The binder covers a patch on a bacterial cobalamin B12-binding domain-containing protein where an exposed helix, mixing charged and nonpolar side chains, lies beside a loop leading into another helix.

Target sequence: MRVLVAKVGLDGHDRGAKVVTQMLREAGMEVTYLGIHQTCEAIVEAAIQEDVDVLGLSSLGGGHLVYTRTIIELLREKGAGDTPVVVGGTLPVEDIPALEAMGVRAVFPAGSLMTDIVREIRRLAPGPADPA

Starting minibinder: PSFAEILRQKRLFEEIFDYYVDLFEDVMDGIGTKAERLRQLEEIEEYARQIRIEQYKRSFREYFAFQRRLIAR

Backbone model:
């Protein structure tokens, strides 16, 4: 199972994204971590190039609604609109409905359990059948 | 619990998590001995005893167990 983890936006803080990356790897997932200061275009191109099963965005407030919407729109434009997008990190609870409305499949705010994160990402990943 | 206490607990969680992430980075970079890192983790665990919200307590229990596994490698 391939997961891409990226830090959205302009802030240089990768608070928690590296921990989540290591946690998912320990759970047996093949995880690519893009790091900080990535553009929406670079994130989407990496997700398509790696043929990821799930795209995870790590957010620290500010621009997360705009950047997440942009990423989902770009995925759709490039024929990868079925790629599940999840968002985690420090974000206002009142923004969760807006994230869900734009197509985010799961949101993991502060206090989310590691076991819940792993379970939800596994649930969202496509079955093993294609291209096998 | 009051709204003000909920906000205080959220900020406390974030502060403690910052210490946790600092330790995580040192562990992943191989900085320090296992004994030194376990002591630092125990200090963070002691600080986390101030967390009163059950969901945050459960989350830290999972993070602390995970960190112990990383240190043991």

Binder helix 1 lies mainly along target G16, K18, V19 and Q22. Binder helix 3 follows target G111 through T115 and reaches across to M23 and E26. All structures here are computed, and each change in binding reflects how a prediction model rates the interface, not a measurement. Each round makes substitutions in the working design, the best binder so far, and is compared with it.

## Round 1

What does V21T+E62Q do to the starting design?

Result: Predicted binding is far stronger, and this becomes the working design. Binder V21 only grazes target V19, whereas T21 rests against target R15. Q62 keeps glutamate's hydrogen bonds to target M114 and T115 without its charge. Either substitution could explain the gain.

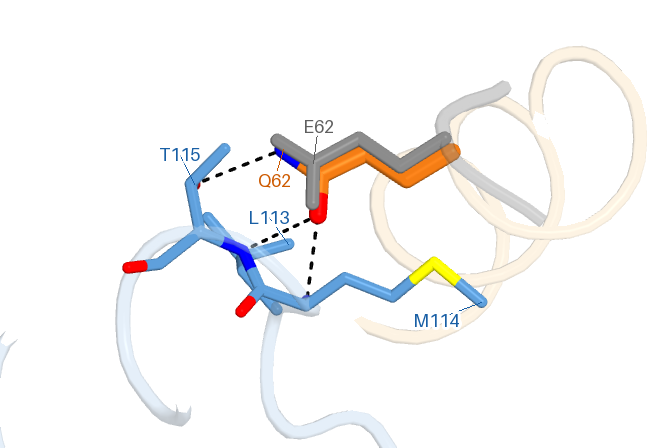
E62Q beside target L113, M114 and T115, with the old side chain gray, the new one orange and target residues blue. Only one of the repeated predictions is pictured each time, with dashes for its possible hydrogen bonds; some don't hold up in repeat predictions, and the text doesn't count them.

## Round 2

How does M28L+Y56R fare?

Result: It ranks far worse. Binder M28 normally meets target Q22, and Y56 covers target G111. The variant cannot be placed reliably, but a charged arginine may be a poor replacement for a flat ring against glycine.

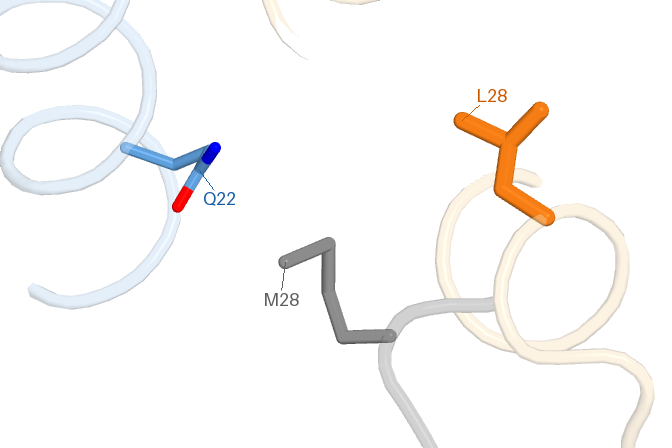
M28L near target Q22, with the variant laid onto the earlier design's pose.

## Round 3

What follows from D22E+S59G+Q62A?

Result: The modelled interaction gets much weaker, leaving no dependable pose. In the working design, D22 forms a salt bridge with target R15, while S59 and Q62 hydrogen-bond to the target backbone. Glycine and alanine cannot supply those side-chain bonds, a plausible cause.

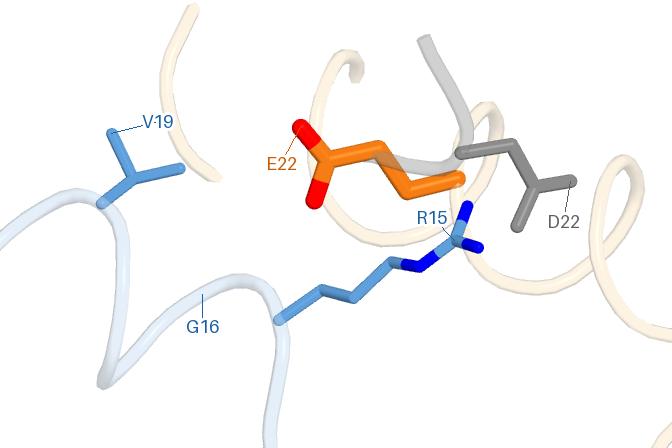
D22E beside target R15, G16 and V19.

## Round 4

What about L70M+R73L?

Result: Predicted binding is far weaker, and the binder's placement becomes uncertain. Beforehand, L70 touches target Q22 and R73 pairs with target E26. Leucine cannot make that salt bridge, which may contribute.

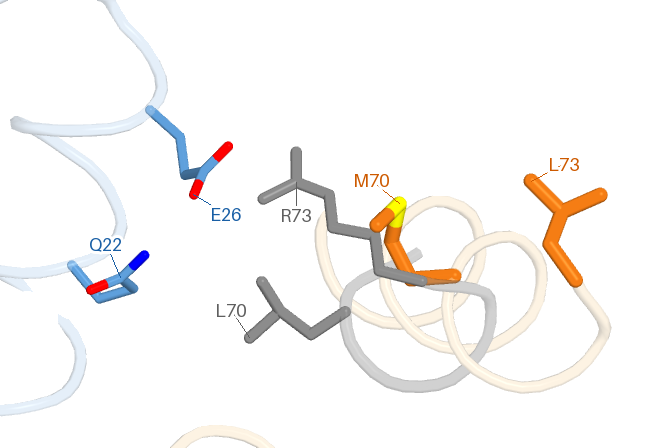
L70M+R73L near target Q22 and E26, with the variant overlaid on the earlier design's pose.

## Round 5

How does M28Y+Q62F compare?

Result: The pair ranks far worse, without a trustworthy pose. Both substitutions add bulky rings where the binder meets target Q22 and L113 through T115. Phenylalanine also lacks glutamine's hydrogen-bonding amide, so crowding and lost bonds are both possible explanations.

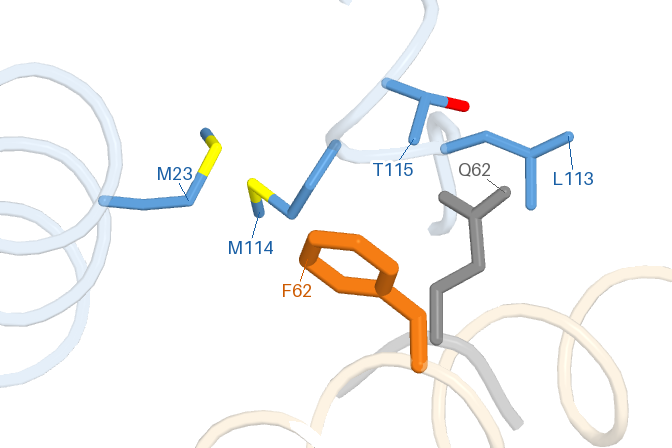
Q62F beside target M23, L113, M114 and T115.

## Round 6

What happens with K10R+D18S+F24L?

Result: The modelled interaction gets far weaker. Binder F24 spans target K18, V19 and Q22, but the smaller leucine reaches only V19. Binder positions 10 and 18 lose just marginal contacts, so the missing ring seems the likeliest cause.

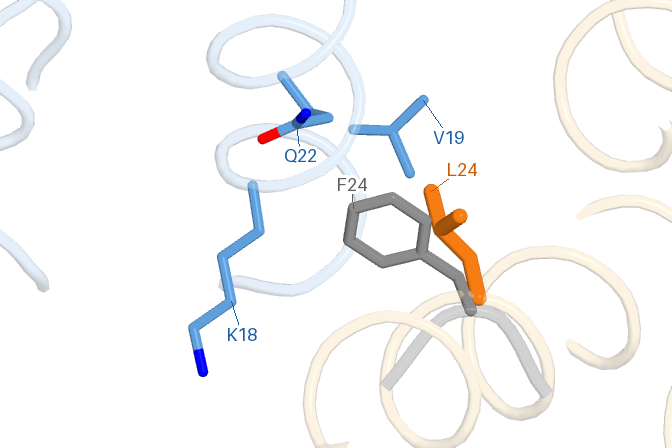
F24L beside target K18, V19 and Q22.

## Round 7

Where does S59M+F66L rank?

Result: It ranks far worse, and no reliable arrangement emerges. Methionine removes the hydroxyl that bonds to the backbone of target S112. Leucine replaces a ring spanning target Q22, M23, E26 and M114. Either loss could matter.

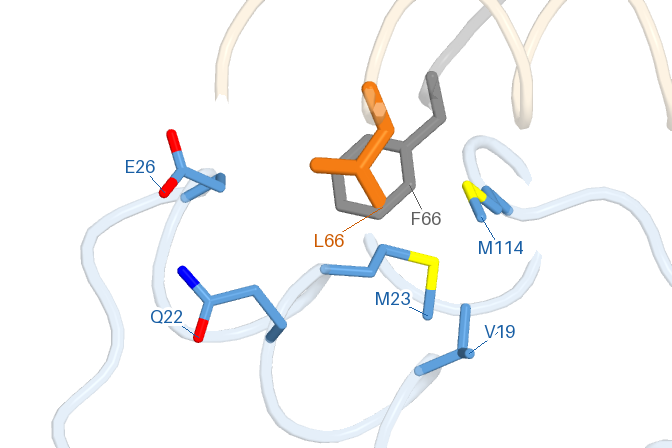
F66L among target V19, Q22, M23, E26 and M114.

## Round 8

What does A4P+T21V+S59F change?

Result: Predicted binding is weaker. Binder position 4 makes no lasting contact, and V21 still meets target R15. F59 touches target G111 but loses serine's bond to S112, while binder Y56 leaves G111. The loop may accommodate a small polar residue more easily.

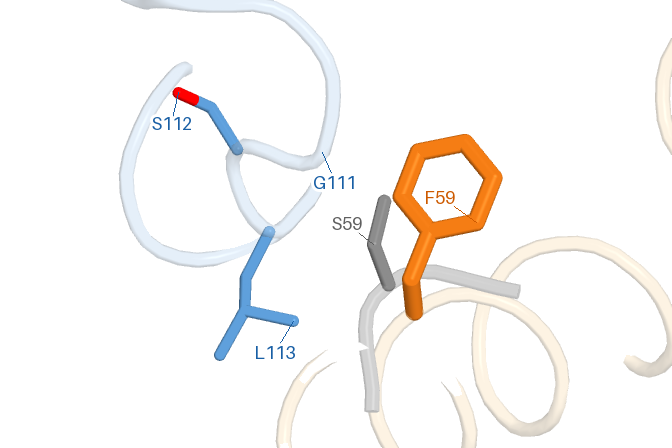
S59F beside target G111, S112 and L113.

## Round 9

How does E14Y+Y20N turn out?

Result: The variant ranks worse. Where binder E14 only brushes target T90, Y14 lies against T90 and A110 and hydrogen-bonds to the backbone of target G89 and A110. However, N20 gives up tyrosine's contact with target V19, and that lost nonpolar cover may outweigh the new bonds.

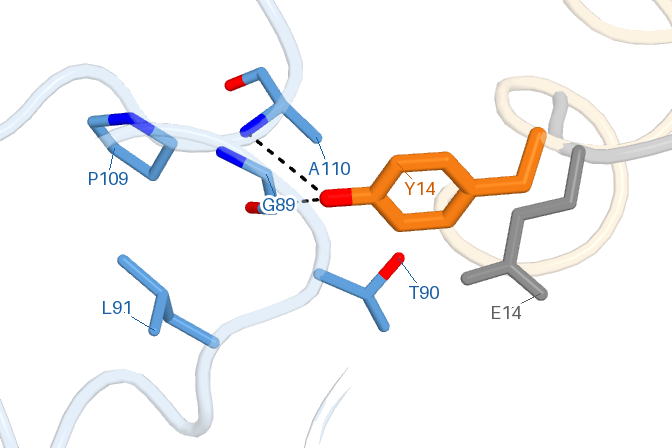
E14Y near target G89, T90 and A110.

## Round 10

What comes of F17W+D22V?

Result: The modelled interaction gets stronger, and both substitutions are carried forward. The larger W17 keeps phenylalanine's contact with target G16 and extends to V19. V22 trades a salt bridge with target R15 for packing against it, joined by binder E25. Fuller coverage of this helix probably helps, though neither substitution is tested alone.

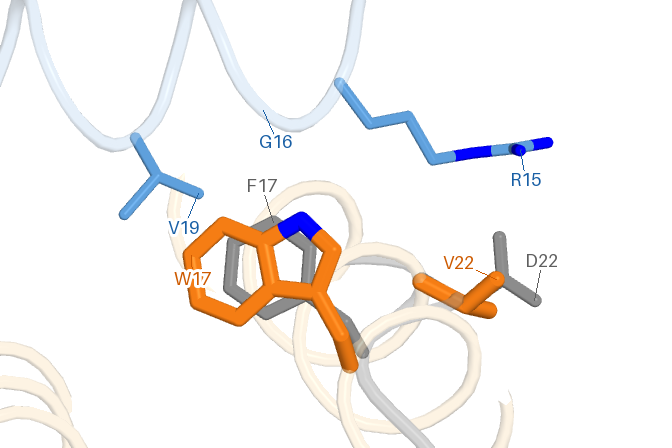
F17W+D22V beside target R15, G16 and V19.

## Round 11

What is the effect of E42R+R58E+Y63H?

Result: Predicted binding is much weaker. Binder position 42 stays off the interface, and E58 contacts target L113 more fully than arginine does. H63 keeps target M114 but loses V19. Binder S59 also loses its bond to target S112, and Q62 its contact with target L113, suggesting that helix 3 sits less well.

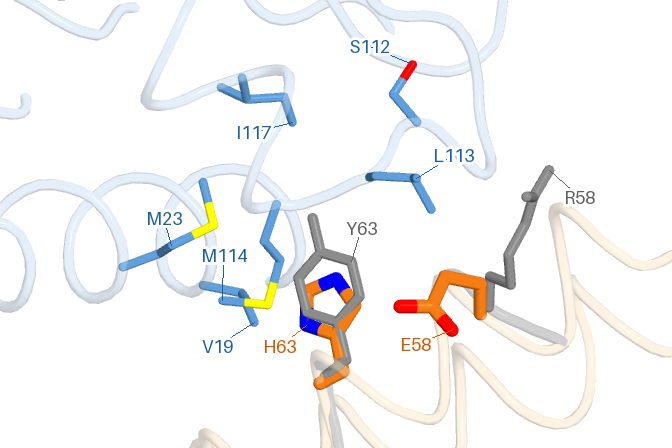
Y63H+R58E near target V19, S112, L113 and M114.

## Round 12

How does Y20A+R58M+F66M do?

Result: This combination ranks far worse and yields no convincing pose. Binder R58 only skims target L113, whereas Y20 covers target V19 and F66 bridges both target helices. Removing those rings is the more likely problem.

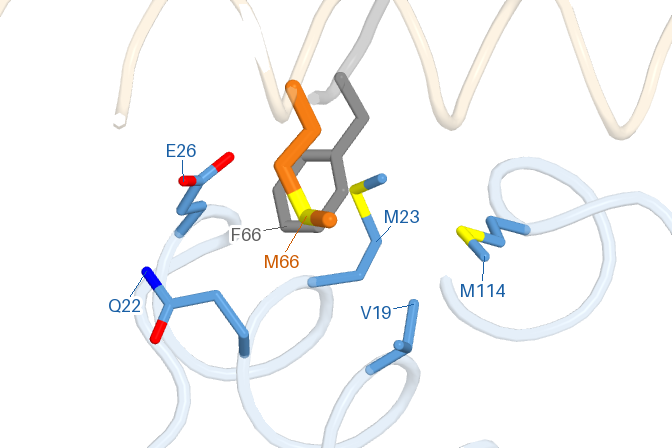
F66M among target V19, Q22, M23, E26 and M114.

## Round 13

What does D18E+R58E bring?

Result: Predicted binding is about the same, so the working design stays. Neither acid at binder position 18 holds a target contact. E58 settles against target L113 as binder Q62 leaves it, perhaps an even exchange.

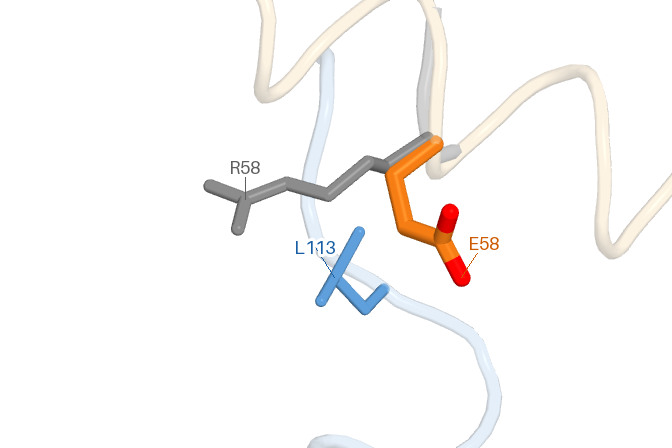
R58E beside target L113.

## Round 14

Where does D18E+Y63H land?

Result: It ranks worse. E18 gains a salt bridge with target R15, but H63 again keeps target M114 while losing V19. Since D18E appears harmless in round 13, the smaller, more polar histidine is probably responsible.

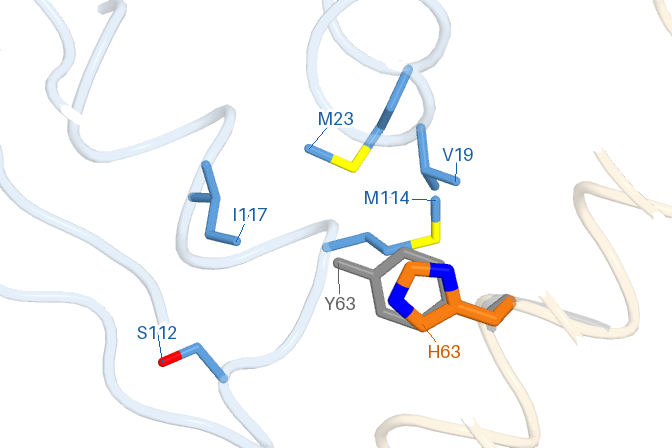
Y63H near target V19, M23 and M114.

## Round 15

What happens after Q55E+Q62K?

Result: The modelled interaction gets far weaker, with no secure placement. Both glutamines hydrogen-bond to the target backbone, Q55 at G111 and Q62 at M114 and T115. Glutamate cannot donate such bonds, and lysine's positive charge is probably ill suited to the start of a helix.

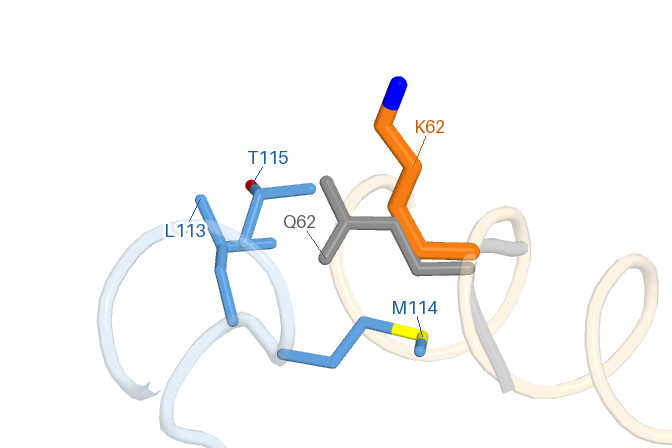
Q62K beside target L113, M114 and T115.

## Round 16

How does T21V+S59F perform?

Result: Predicted binding is far weaker. V21 retains target R15, while F59 again forfeits the bond to target S112. Binder F13 loses target A110, and binder V22 and E25 lose R15, suggesting that the bulky ring shifts the binder, although T21V may contribute.

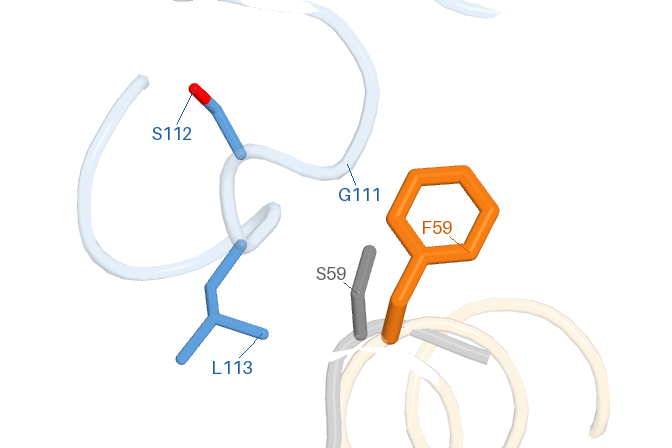
S59F beside target G111, S112 and L113.

## Round 17

What does F13Y+R58E+Q67L do?

Result: It ranks better and becomes the working design. Y13 keeps phenylalanine's contacts with target A110 and G111, E58 takes over from binder Q62 against target L113, and position 67 remains off the interface. The same exchange brings no gain in round 13, so the contacts do not explain this improvement.

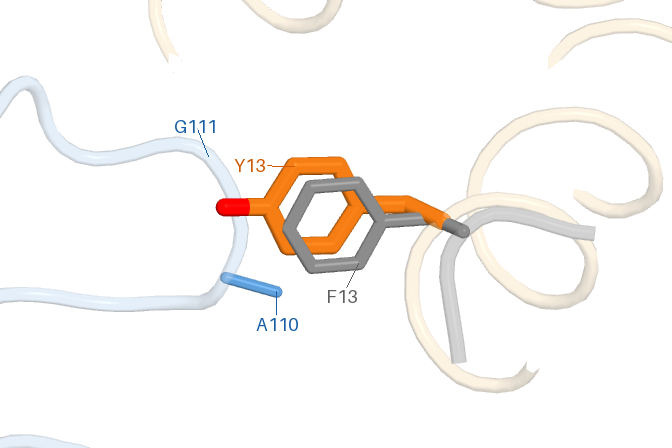
F13Y beside target A110 and G111.

## What the predictions favor

The best design overall carries F13Y+F17W+V21T+D22V+R58E+E62Q+Q67L. It ranks far better than the start, and its interface is predicted with confidence.

Final sequence: PSFAEILRQKRLYEEIWDYYTVLFEDVMDGIGTKAERLRQLEEIEEYARQIRIEQYKESFRQYFAFLRRLIAR

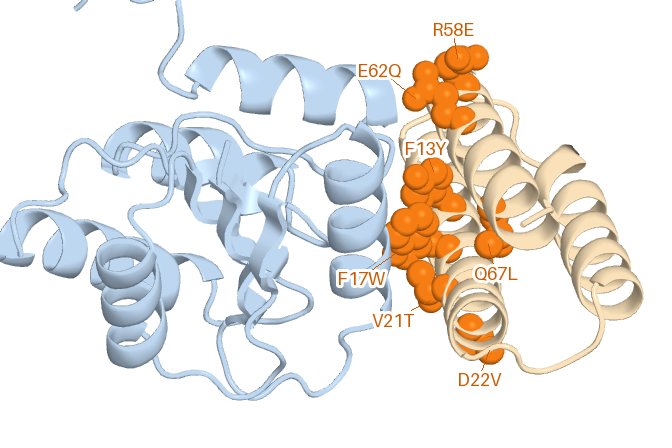
The whole final complex, with the target pale blue, the binder pale orange and side chains that differ from the start as orange spheres.

Because substitutions come in groups, preferences at single positions are inferences. The predictions favor broad aromatic cover around target V19 and M114, supplied by binder W17, Y20, F24, Y63 and F66, with rings at binder positions 13 and 56 against target G111. Along the target backbone from G111 to T115, they favor neutral hydrogen-bonding side chains: glutamine at binder positions 55 and 62, and a small serine at 59. At the edges, binder T21 and V22 rest against target R15, binder E25 pairs with target R15 and K18, and binder R73 pairs with target E26.

The predictions argue against shrinking the binder's rings at 20, 24, 63 or 66, adding bulk at 59, or putting a nonpolar or positive residue at 62. New polar contacts at the rim do not appear to make up for lost packing against target V19.